# Mutating a nanobody against RecX

The target is the regulatory protein RecX from Oceanospirillaceae.

Target sequence: MKKQKLDPLDRAALMRVAVDLLSRREYSRQELWRKLSPRAADTADVESVLIDLSERHWQSDERFSESFLRSRVARGHGPVRVRQALREKGIKDELVKQSLDACDQDWYQLASDVAAKKLASLKGEPQDIRAKLYRFLAYRGFSSDQIQTVIERVSIEDTCD

Starting nanobody, numbered sequentially along the chain: EVQLVESGGGLVQPGGSLRLSCAASGFTFTVDEDSWVRQAPGKGLEWVSYILDSSGTTNYADSVKGRFTISRDNSKNTLYLQMNSLRAEDTASYYCARYVHTRGSPFVWGQGTLVTVSS

Co-folded model of the target and the binder:
């Protein structure tokens, strides 16, 4: 097995890579740290680059969180899954809460829309369909309250003639 | 030590034109890549254009192709961005950047120049 090791990057090269990444999408500070640190000649340079990018407002965990949240909502992910994913990206708990609170997303409506789409493909007794739907919505990251509300509102009746 | 200074920004009406300049001062005529990057208010960075070395390979973001032209005058050590048919969405702070592949050379950015496209 060969290890292939690229030449370590100096501060200027680290900055160049970071700006290229940021010019394509928002990144969290932790995402950039993870991408840059393995390539750095000196990880103190990575820290210096990240401070500079933040001071210039070219990198922002706040903008990242807003962009990330919007993307996950568009994929039908609930707030529990989004919260966990933001934490994994290194977003601090206070900003995670602020981002979810500032979001103008009706999570009950999203859960309802996702459930309605999934329900069309489920088969079985009404009790089995409810169990499958519950697990699916939990996997998508909706809270128990959101799931229960949606399941109680959805009429799981036999519509087959 | 290289410094980059942007100029030429300002208020312009939709459909108008501006020419941005980026004057480089200090040590070196060695350049591998000059580029323009912009940041709209409250948004992240967007790459706009680059030009490689003095022989002049250029590239543009889709959002500006056909409207913007990057060029460089090596005798004046100055990078330009000609912006035509300006739109409201071109409103941003525009930064020039210089990258030199020689080891130890800095990656240098200007302070930015504001372009506002508004009726």
């Amino acid at each position: 097995m060969k290890k292939q090791k690229l030449d370590p990057l100096d501060r200027a090269a680290l900055m160049r890579v970071a700006v290229d990444l940021l010019s394509r999408r928002e990144y969290s500070r932790q995402e950039l740290w993870r991408k840059l640190s393995p390539r750095a000649a000196d990880t103190a340079d990575v820290e210096s680059v990240l401070i500079d990018l933040s001071e210039r407002h070219w990198q922002s965990d706040e903008r990242f969180s807003e962009s990330f949240l919007r993307s996950r909502v568009a994929r039908g992910h609930g707030p529990v899954r989004v919260r966990q994913a933001l934490r994994e990206k290194g977003i601090k708990d206070e900003l995670v809460k602020q981002s979810l609170d500032a979001c103008d997303q009706d999570w009950y409506q999203l859960a309802s829309d996702v459930a309605a789409k999934k329900l069309a493909s489920l088969k079985g007794e009404p009790q089995d369909i409810r169990a499958k739907l519950y697990r699916f919505l939990a996997y998508r990251g909706f809270s128990s309250d959101q799931i229960q509300t949606v399941i109680e509102r959805v009429s799981i009746e036999d519509t087959c003639d | 030590e290289v410094q980059l200074v942007e100029s030429g920004g300002g208020l312009v009406q939709p459909g108008g034109s501006l020419r941005l300049s980026c004057a480089a001062s200090g040590f070196t005529f060695t350049v591998d890549e000059d580029s323009w990057v912009r940041q709209a208010p409250g948004k992240g960075l967007e790459w706009v254009s680059y030009i490689l070395d003095s022989s002049g390979t250029t590239n543009y973001a889709d959002s500006v192709k056909g409207r913007f032209t990057i060029s460089r005058d090596n005798s004046k050590n100055t990078l330009y961005l000609q912006m035509n048919s300006l739109r409201a969405e071109d409103t941003a702070s525009y930064y020039c950047a210089r990258y030199v592949h020689t080891r130890g050379s800095p990656f240098v950015w200007g302070q930015g120049t504001l372009v506002t496209v508004s009726s």

All structures and changes in binding described here are computed predictions, not measurements.

## 1. His101Tyr and Phe107Asp

Two CDR3 mutations, His101Tyr and Phe107Asp, raise predicted affinity over the starting nanobody. Phe107 lies against the target's Ala12, Met15, Arg16 and Val19, all helical residues. Asp107 keeps Ala12 and Met15 and adds a salt bridge to Arg11. Tyr101 rests on the target's Arg16, where histidine has no steady partner, and binder Trp47 gains a backbone-to-backbone hydrogen bond with target Ser23. Either mutation could account for the gain, and both enter the running best.

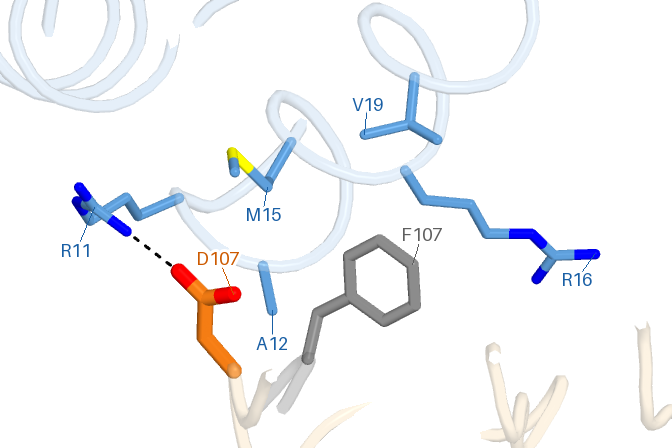
Phe107Asp, with the old side chain in gray, the new one in orange, and target residues including Arg11, Ala12 and Met15 in blue. In every panel, a dashed line is a polar contact in that particular model; the text goes by what most predictions agree on, which may be fewer bonds.

## 2. Tyr99Glu and Arg103Asp

With Tyr99Glu and Arg103Asp in CDR3, predicted affinity falls sharply. In the running best, Tyr99 leans on the target's Arg16, and Arg103 forms a salt bridge with its Asp7. The variant cannot be placed reliably, so its contacts are unknown. Repulsion between Asp103 and that acidic target loop is one possible cause, and loss of the tyrosine ring is another.

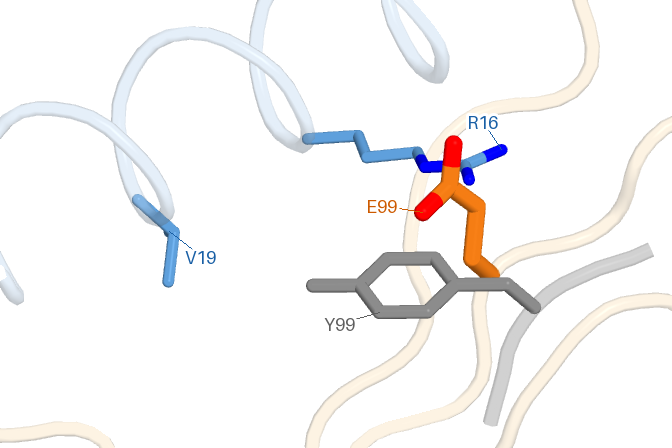
Tyr99Glu overlaid on the earlier design's pose, near target Arg16 and Val19.

## 3. Ser105Val and Pro106Ile

The design with Ser105Val and Pro106Ile is a much poorer predicted binder. Both original CDR3 residues only graze the target's Ala12, and neither hydrophobic replacement finds a lasting contact. So small a change in contacts does not explain the result, though two branched side chains may alter the shape of the loop.

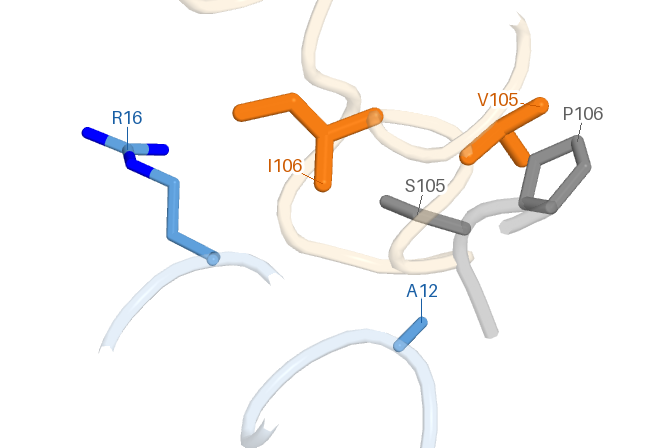
Ser105Val and Pro106Ile, with target Ala12 and Arg16.

## 4. Tyr99Phe and Tyr101His

Combining Tyr99Phe with Tyr101His is predicted to be very harmful. Phe99 still lies against the target's Arg16, but His101 only brushes it, unlike Tyr101. In the binder's framework, Leu45 trades target Ser23 for Val19, and Trp47 loses its hydrogen bond to Ser23. This suggests that the nanobody shifts as a whole, although neither mutation can be singled out.

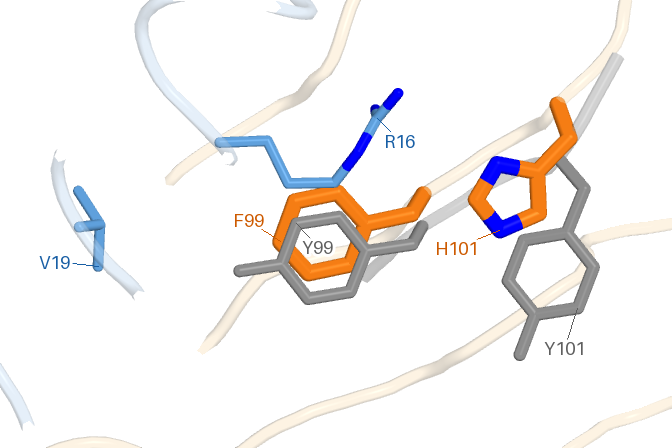
Tyr99Phe and Tyr101His beside target Arg16 and Val19.

## 5. Asp107Thr

Predicted affinity falls steeply with Asp107Thr alone. Threonine stays against the target's Ala12 and hydrogen-bonds to its backbone, but gives up the Arg11 salt bridge and the packing against Met15. A neutral hydrogen bond appears to be a poor substitute for a charge pair here.

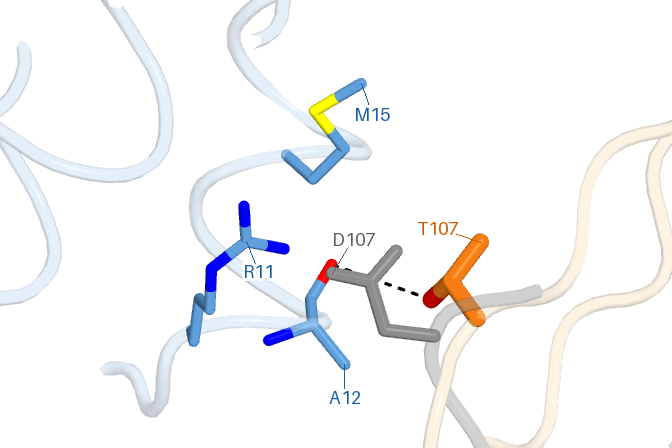
Asp107Thr, with target Arg11, Ala12 and Met15.

## 6. Pro106Asn and Asp107Asn

Pro106Asn with Asp107Asn gives a design that is far inferior by the score. Asn106 skims the target's Ala12 much as proline does. Asn107 retains Ala12 and Met15 and hydrogen-bonds to the Ala12 backbone, yet lacks the salt bridge to Arg11. Asparagine is close to aspartate in size but uncharged, so this again points to the charge, though losing the proline may also matter.

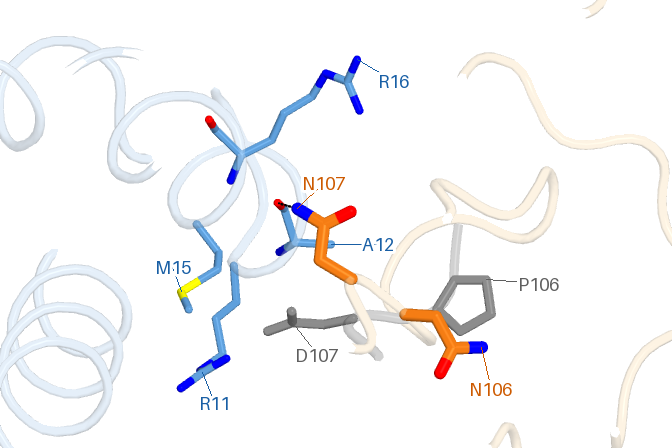
Asp107Asn and Pro106Asn near target Arg11, Ala12, Met15 and Arg16.

## 7. Arg103Tyr

Arg103Tyr makes a better predicted binder, which becomes the running best. The salt bridge to target Asp7 disappears, and tyrosine makes only glancing contact with Lys5, Pro8 and Asp10. The gains lie elsewhere in CDR3: the backbones of Val100 and Thr102 hydrogen-bond to target Lys5, and Tyr101 settles against Lys3. Removing a positive charge may let the target's lysine-rich N-terminal stretch approach the loop.

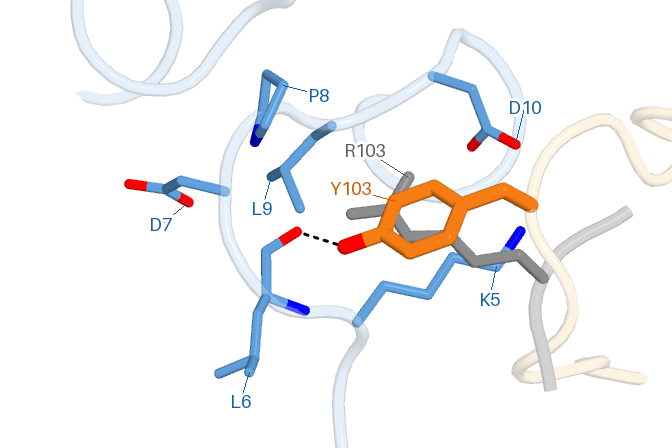
Arg103Tyr alongside the target segment from Lys5 to Asp10.

## 8. Gly104His and Ser105Lys

Introducing Gly104His and Ser105Lys lowers predicted affinity greatly. The Gly104 backbone hydrogen-bonds to target Asp10, which histidine hardly reaches, and Lys105 retains just a faint contact with Ala12. The contacts with target Lys3 and Lys5 gained in design 7 also vanish. The loop may need glycine's flexibility, or the added lysine may repel those of the target.

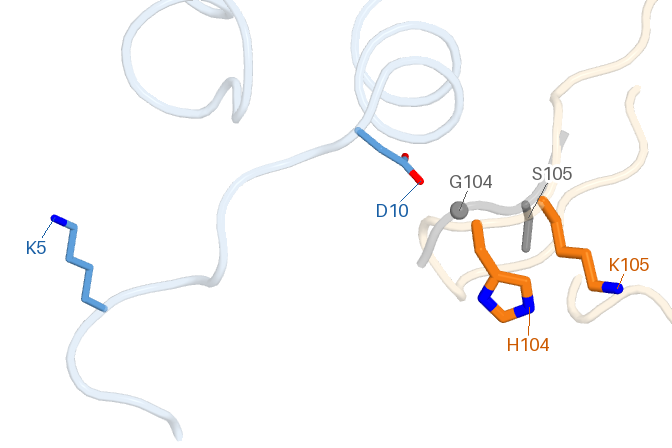
Gly104His and Ser105Lys, with target Lys5 and Asp10.

## 9. Tyr50Pro

The CDR2 mutation Tyr50Pro is predicted to be strongly harmful. Tyr50 sits against the target's Lys2, while the proline variant has no dependable binding pose. Proline removes both the aromatic ring and a backbone hydrogen-bond donor, so it may disturb the nanobody's own strand as well as this contact.

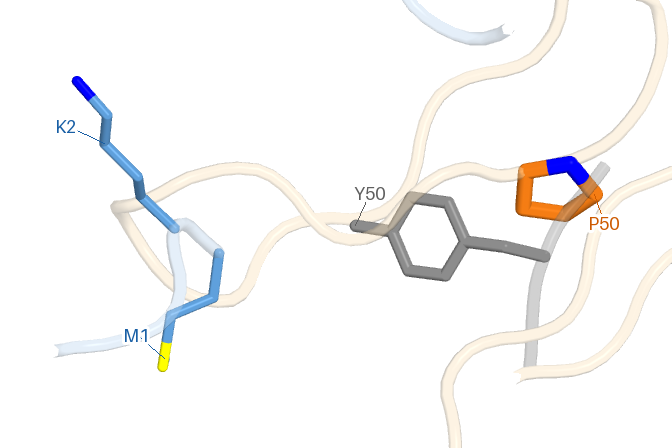
Tyr50Pro near target Met1 and Lys2.

## 10. Ser105Gly

By the score, the Ser105Gly design is far inferior to the running best. Serine lightly touches the target's Lys5, Asp10 and Ala12, and glycine holds none of them. Binder Val100 and Thr102 lose their hydrogen bonds to Lys5, and Leu45 leaves target Ser23. Ser105 may therefore matter more for steadying CDR3 than for its own contacts.

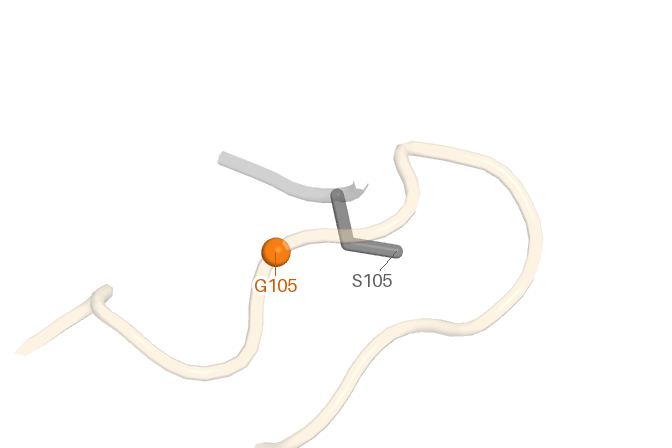
Ser105Gly, with the old binder overlaid on the new pose and no target residue close enough to draw.

## 11. Tyr103Asp

Tyr103Asp produces a large fall in predicted affinity. Tyrosine sits loosely by the target's Lys5, Pro8 and Asp10, whereas the aspartate variant's placement is too uncertain to assign contacts. As in design 2, a negative charge here plausibly conflicts with the target's Asp7 and Asp10.

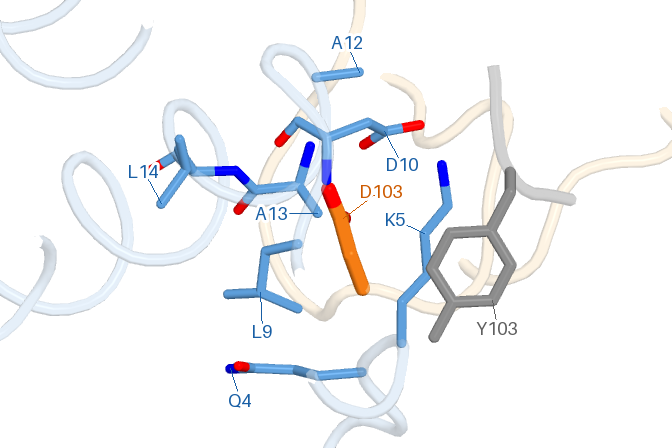
Tyr103Asp overlaid on the earlier design's pose, with target residues including Lys5, Leu9 and Asp10.

## 12. Tyr99Pro and Tyr101Arg

Together, Tyr99Pro and Tyr101Arg are predicted to be harmless but no real help, so the running best stands. Pro99 preserves the packing against target Arg16 but loses tyrosine's contact with Gln4 and its hydrogen bond to the Lys5 backbone. Arg101 gives up target Lys3, and the bonds from binder Val100 and Thr102 to Lys5 go too. The contacts do not explain why this costs so little, but the target's N-terminal stretch seems dispensable in at least this setting.

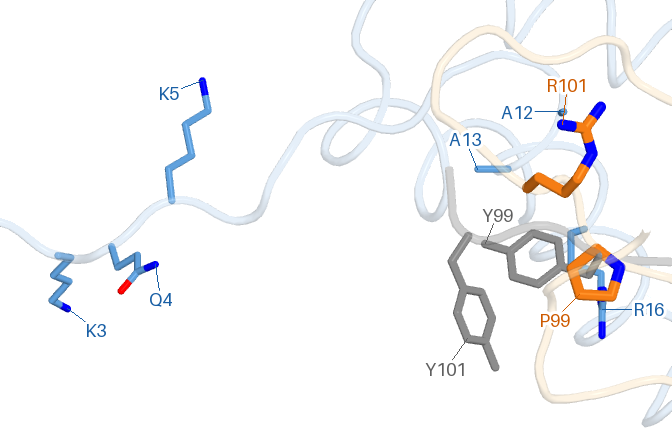
Tyr99Pro and Tyr101Arg, with target residues including Lys3, Gln4, Lys5 and Arg16.

## 13. Ala97Leu and Ser105Phe

Ala97Leu and Ser105Phe, both in CDR3, yield a far poorer predicted binder. Alanine just reaches the target's Arg16, while leucine packs against Val19. Of serine's light contacts, Phe105 keeps only Ala12, and binder residues 100 to 102 lose their hold on target Lys3 and Lys5. Either larger side chain could displace the loop, although every design that replaces Ser105 has fared badly.

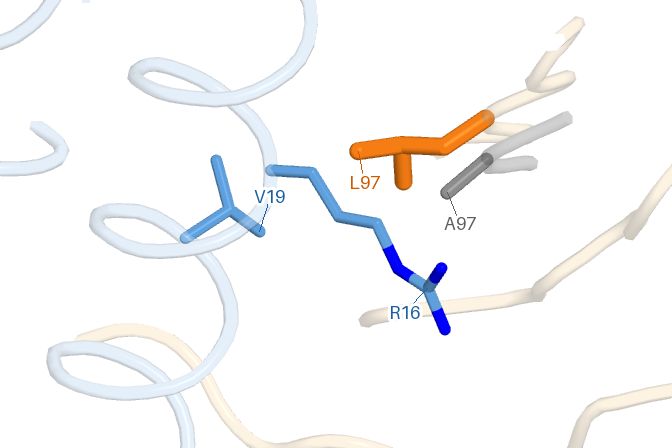
Ala97Leu beside target Arg16 and Val19.

## 14. Tyr50Trp and Tyr103Leu

When Tyr50Trp is paired with Tyr103Leu, predicted affinity falls a long way. Tyr50 contacts the target's Lys2, and Tyr103 skirts its Lys5, Pro8 and Asp10. No trustworthy pose emerges for the variant, so contacts cannot show whether the bulkier ring at 50 or the missing ring at 103 is responsible.

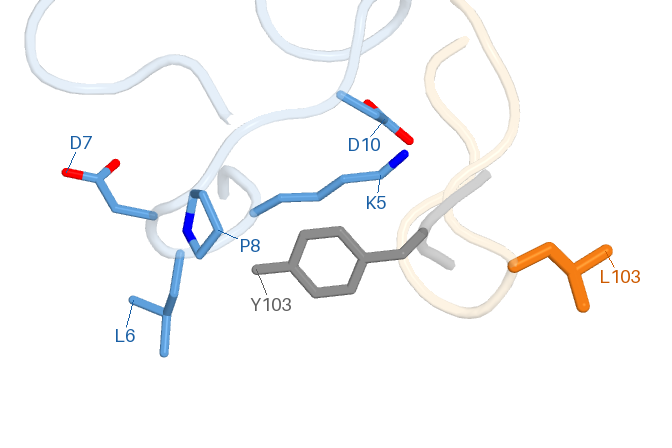
Tyr103Leu overlaid on the earlier design's pose, near target Lys5, Asp7, Pro8 and Asp10.

## 15. Arg98Pro and Tyr101His

Arg98Pro with Tyr101His is predicted to be helpful, and both join the running best. Arg98 only grazes the target's Arg16, whereas the Pro98 backbone accepts a hydrogen bond from it. His101 leaves target Lys3 for a light touch on Ala13. Binder Ala97 now packs against Arg16, and Val100 against Ala13 and Arg16. In exchange, binder Tyr99 comes off Arg16, and Gly44 and Val100 lose backbone hydrogen bonds to target Glu26 and Lys5, respectively.

Proline may stiffen the loop while removing a like charge near Arg16. It is not tested alone, however, and Tyr101His may act differently here than in design 4.

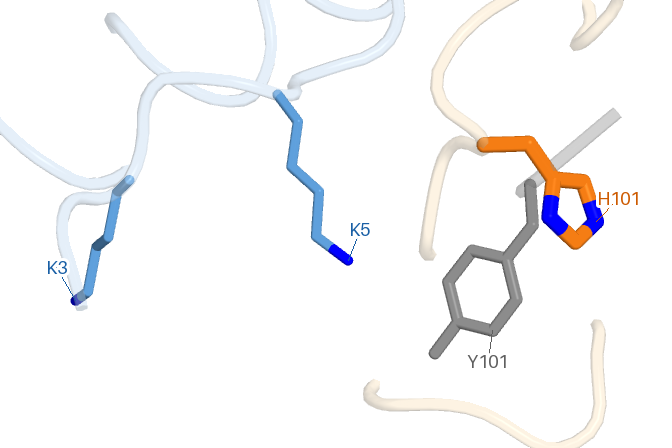
Tyr101His, with target Lys3 and Lys5.

## The resulting nanobody

Design 15 is the best overall and a far better predicted binder than the start, with a confidently modelled interface. It carries Arg98Pro, Arg103Tyr and Phe107Asp, while position 101 is back to its original histidine.

Final sequence: EVQLVESGGGLVQPGGSLRLSCAASGFTFTVDEDSWVRQAPGKGLEWVSYILDSSGTTNYADSVKGRFTISRDNSKNTLYLQMNSLRAEDTASYYCAPYVHTYGSPDVWGQGTLVTVSS

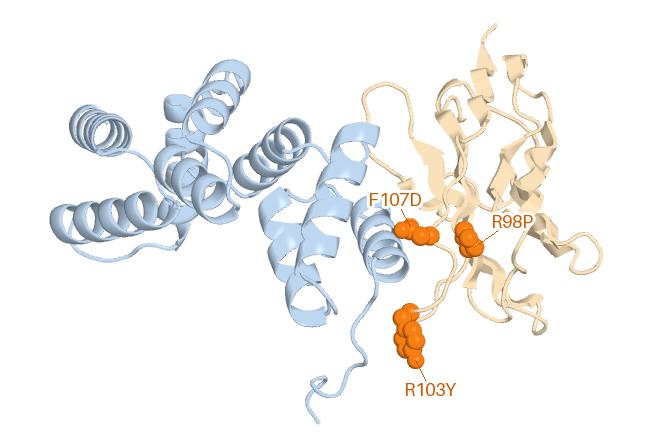
The whole final complex, with the target in pale blue, the binder in pale orange and side chains that differ from the start as orange spheres.

## What this target wants from a binder

The predictions favor a hydrophobic framework surface combined with a CDR3 that meets the target's charged residues. Binder Leu45, Tyr95 and Trp109 together cover target Met15, Val19, Leu22 and Trp58, while Trp47 and Gln39 hydrogen-bond to the backbones of target Ser23 and His57. These framework positions are never mutated, so their importance rests on the modelled structure alone.

In CDR3, the clearest preference is for aspartate at 107, opposite target Arg11. At 103, beside target Asp10, tyrosine is favored over arginine and strongly over aspartate. Target Arg16 is surrounded by packing from binder Ala97, Val100 and Trp109, with hydrogen bonds from Ser35 and the backbones of Ala97 and Pro98. The backbones of binder Thr102 and Gly104 hold target Asp10. Preferences at binder positions 99 and 101 remain unresolved, since neither is changed alone.

The predictions disfavor neutral polar replacements at 107, an acid at 103 and proline at 50. They also favor leaving the binder's Gly104, Ser105 and Pro106 intact: their side chains offer little contact, yet every design that alters this stretch is a much poorer predicted binder.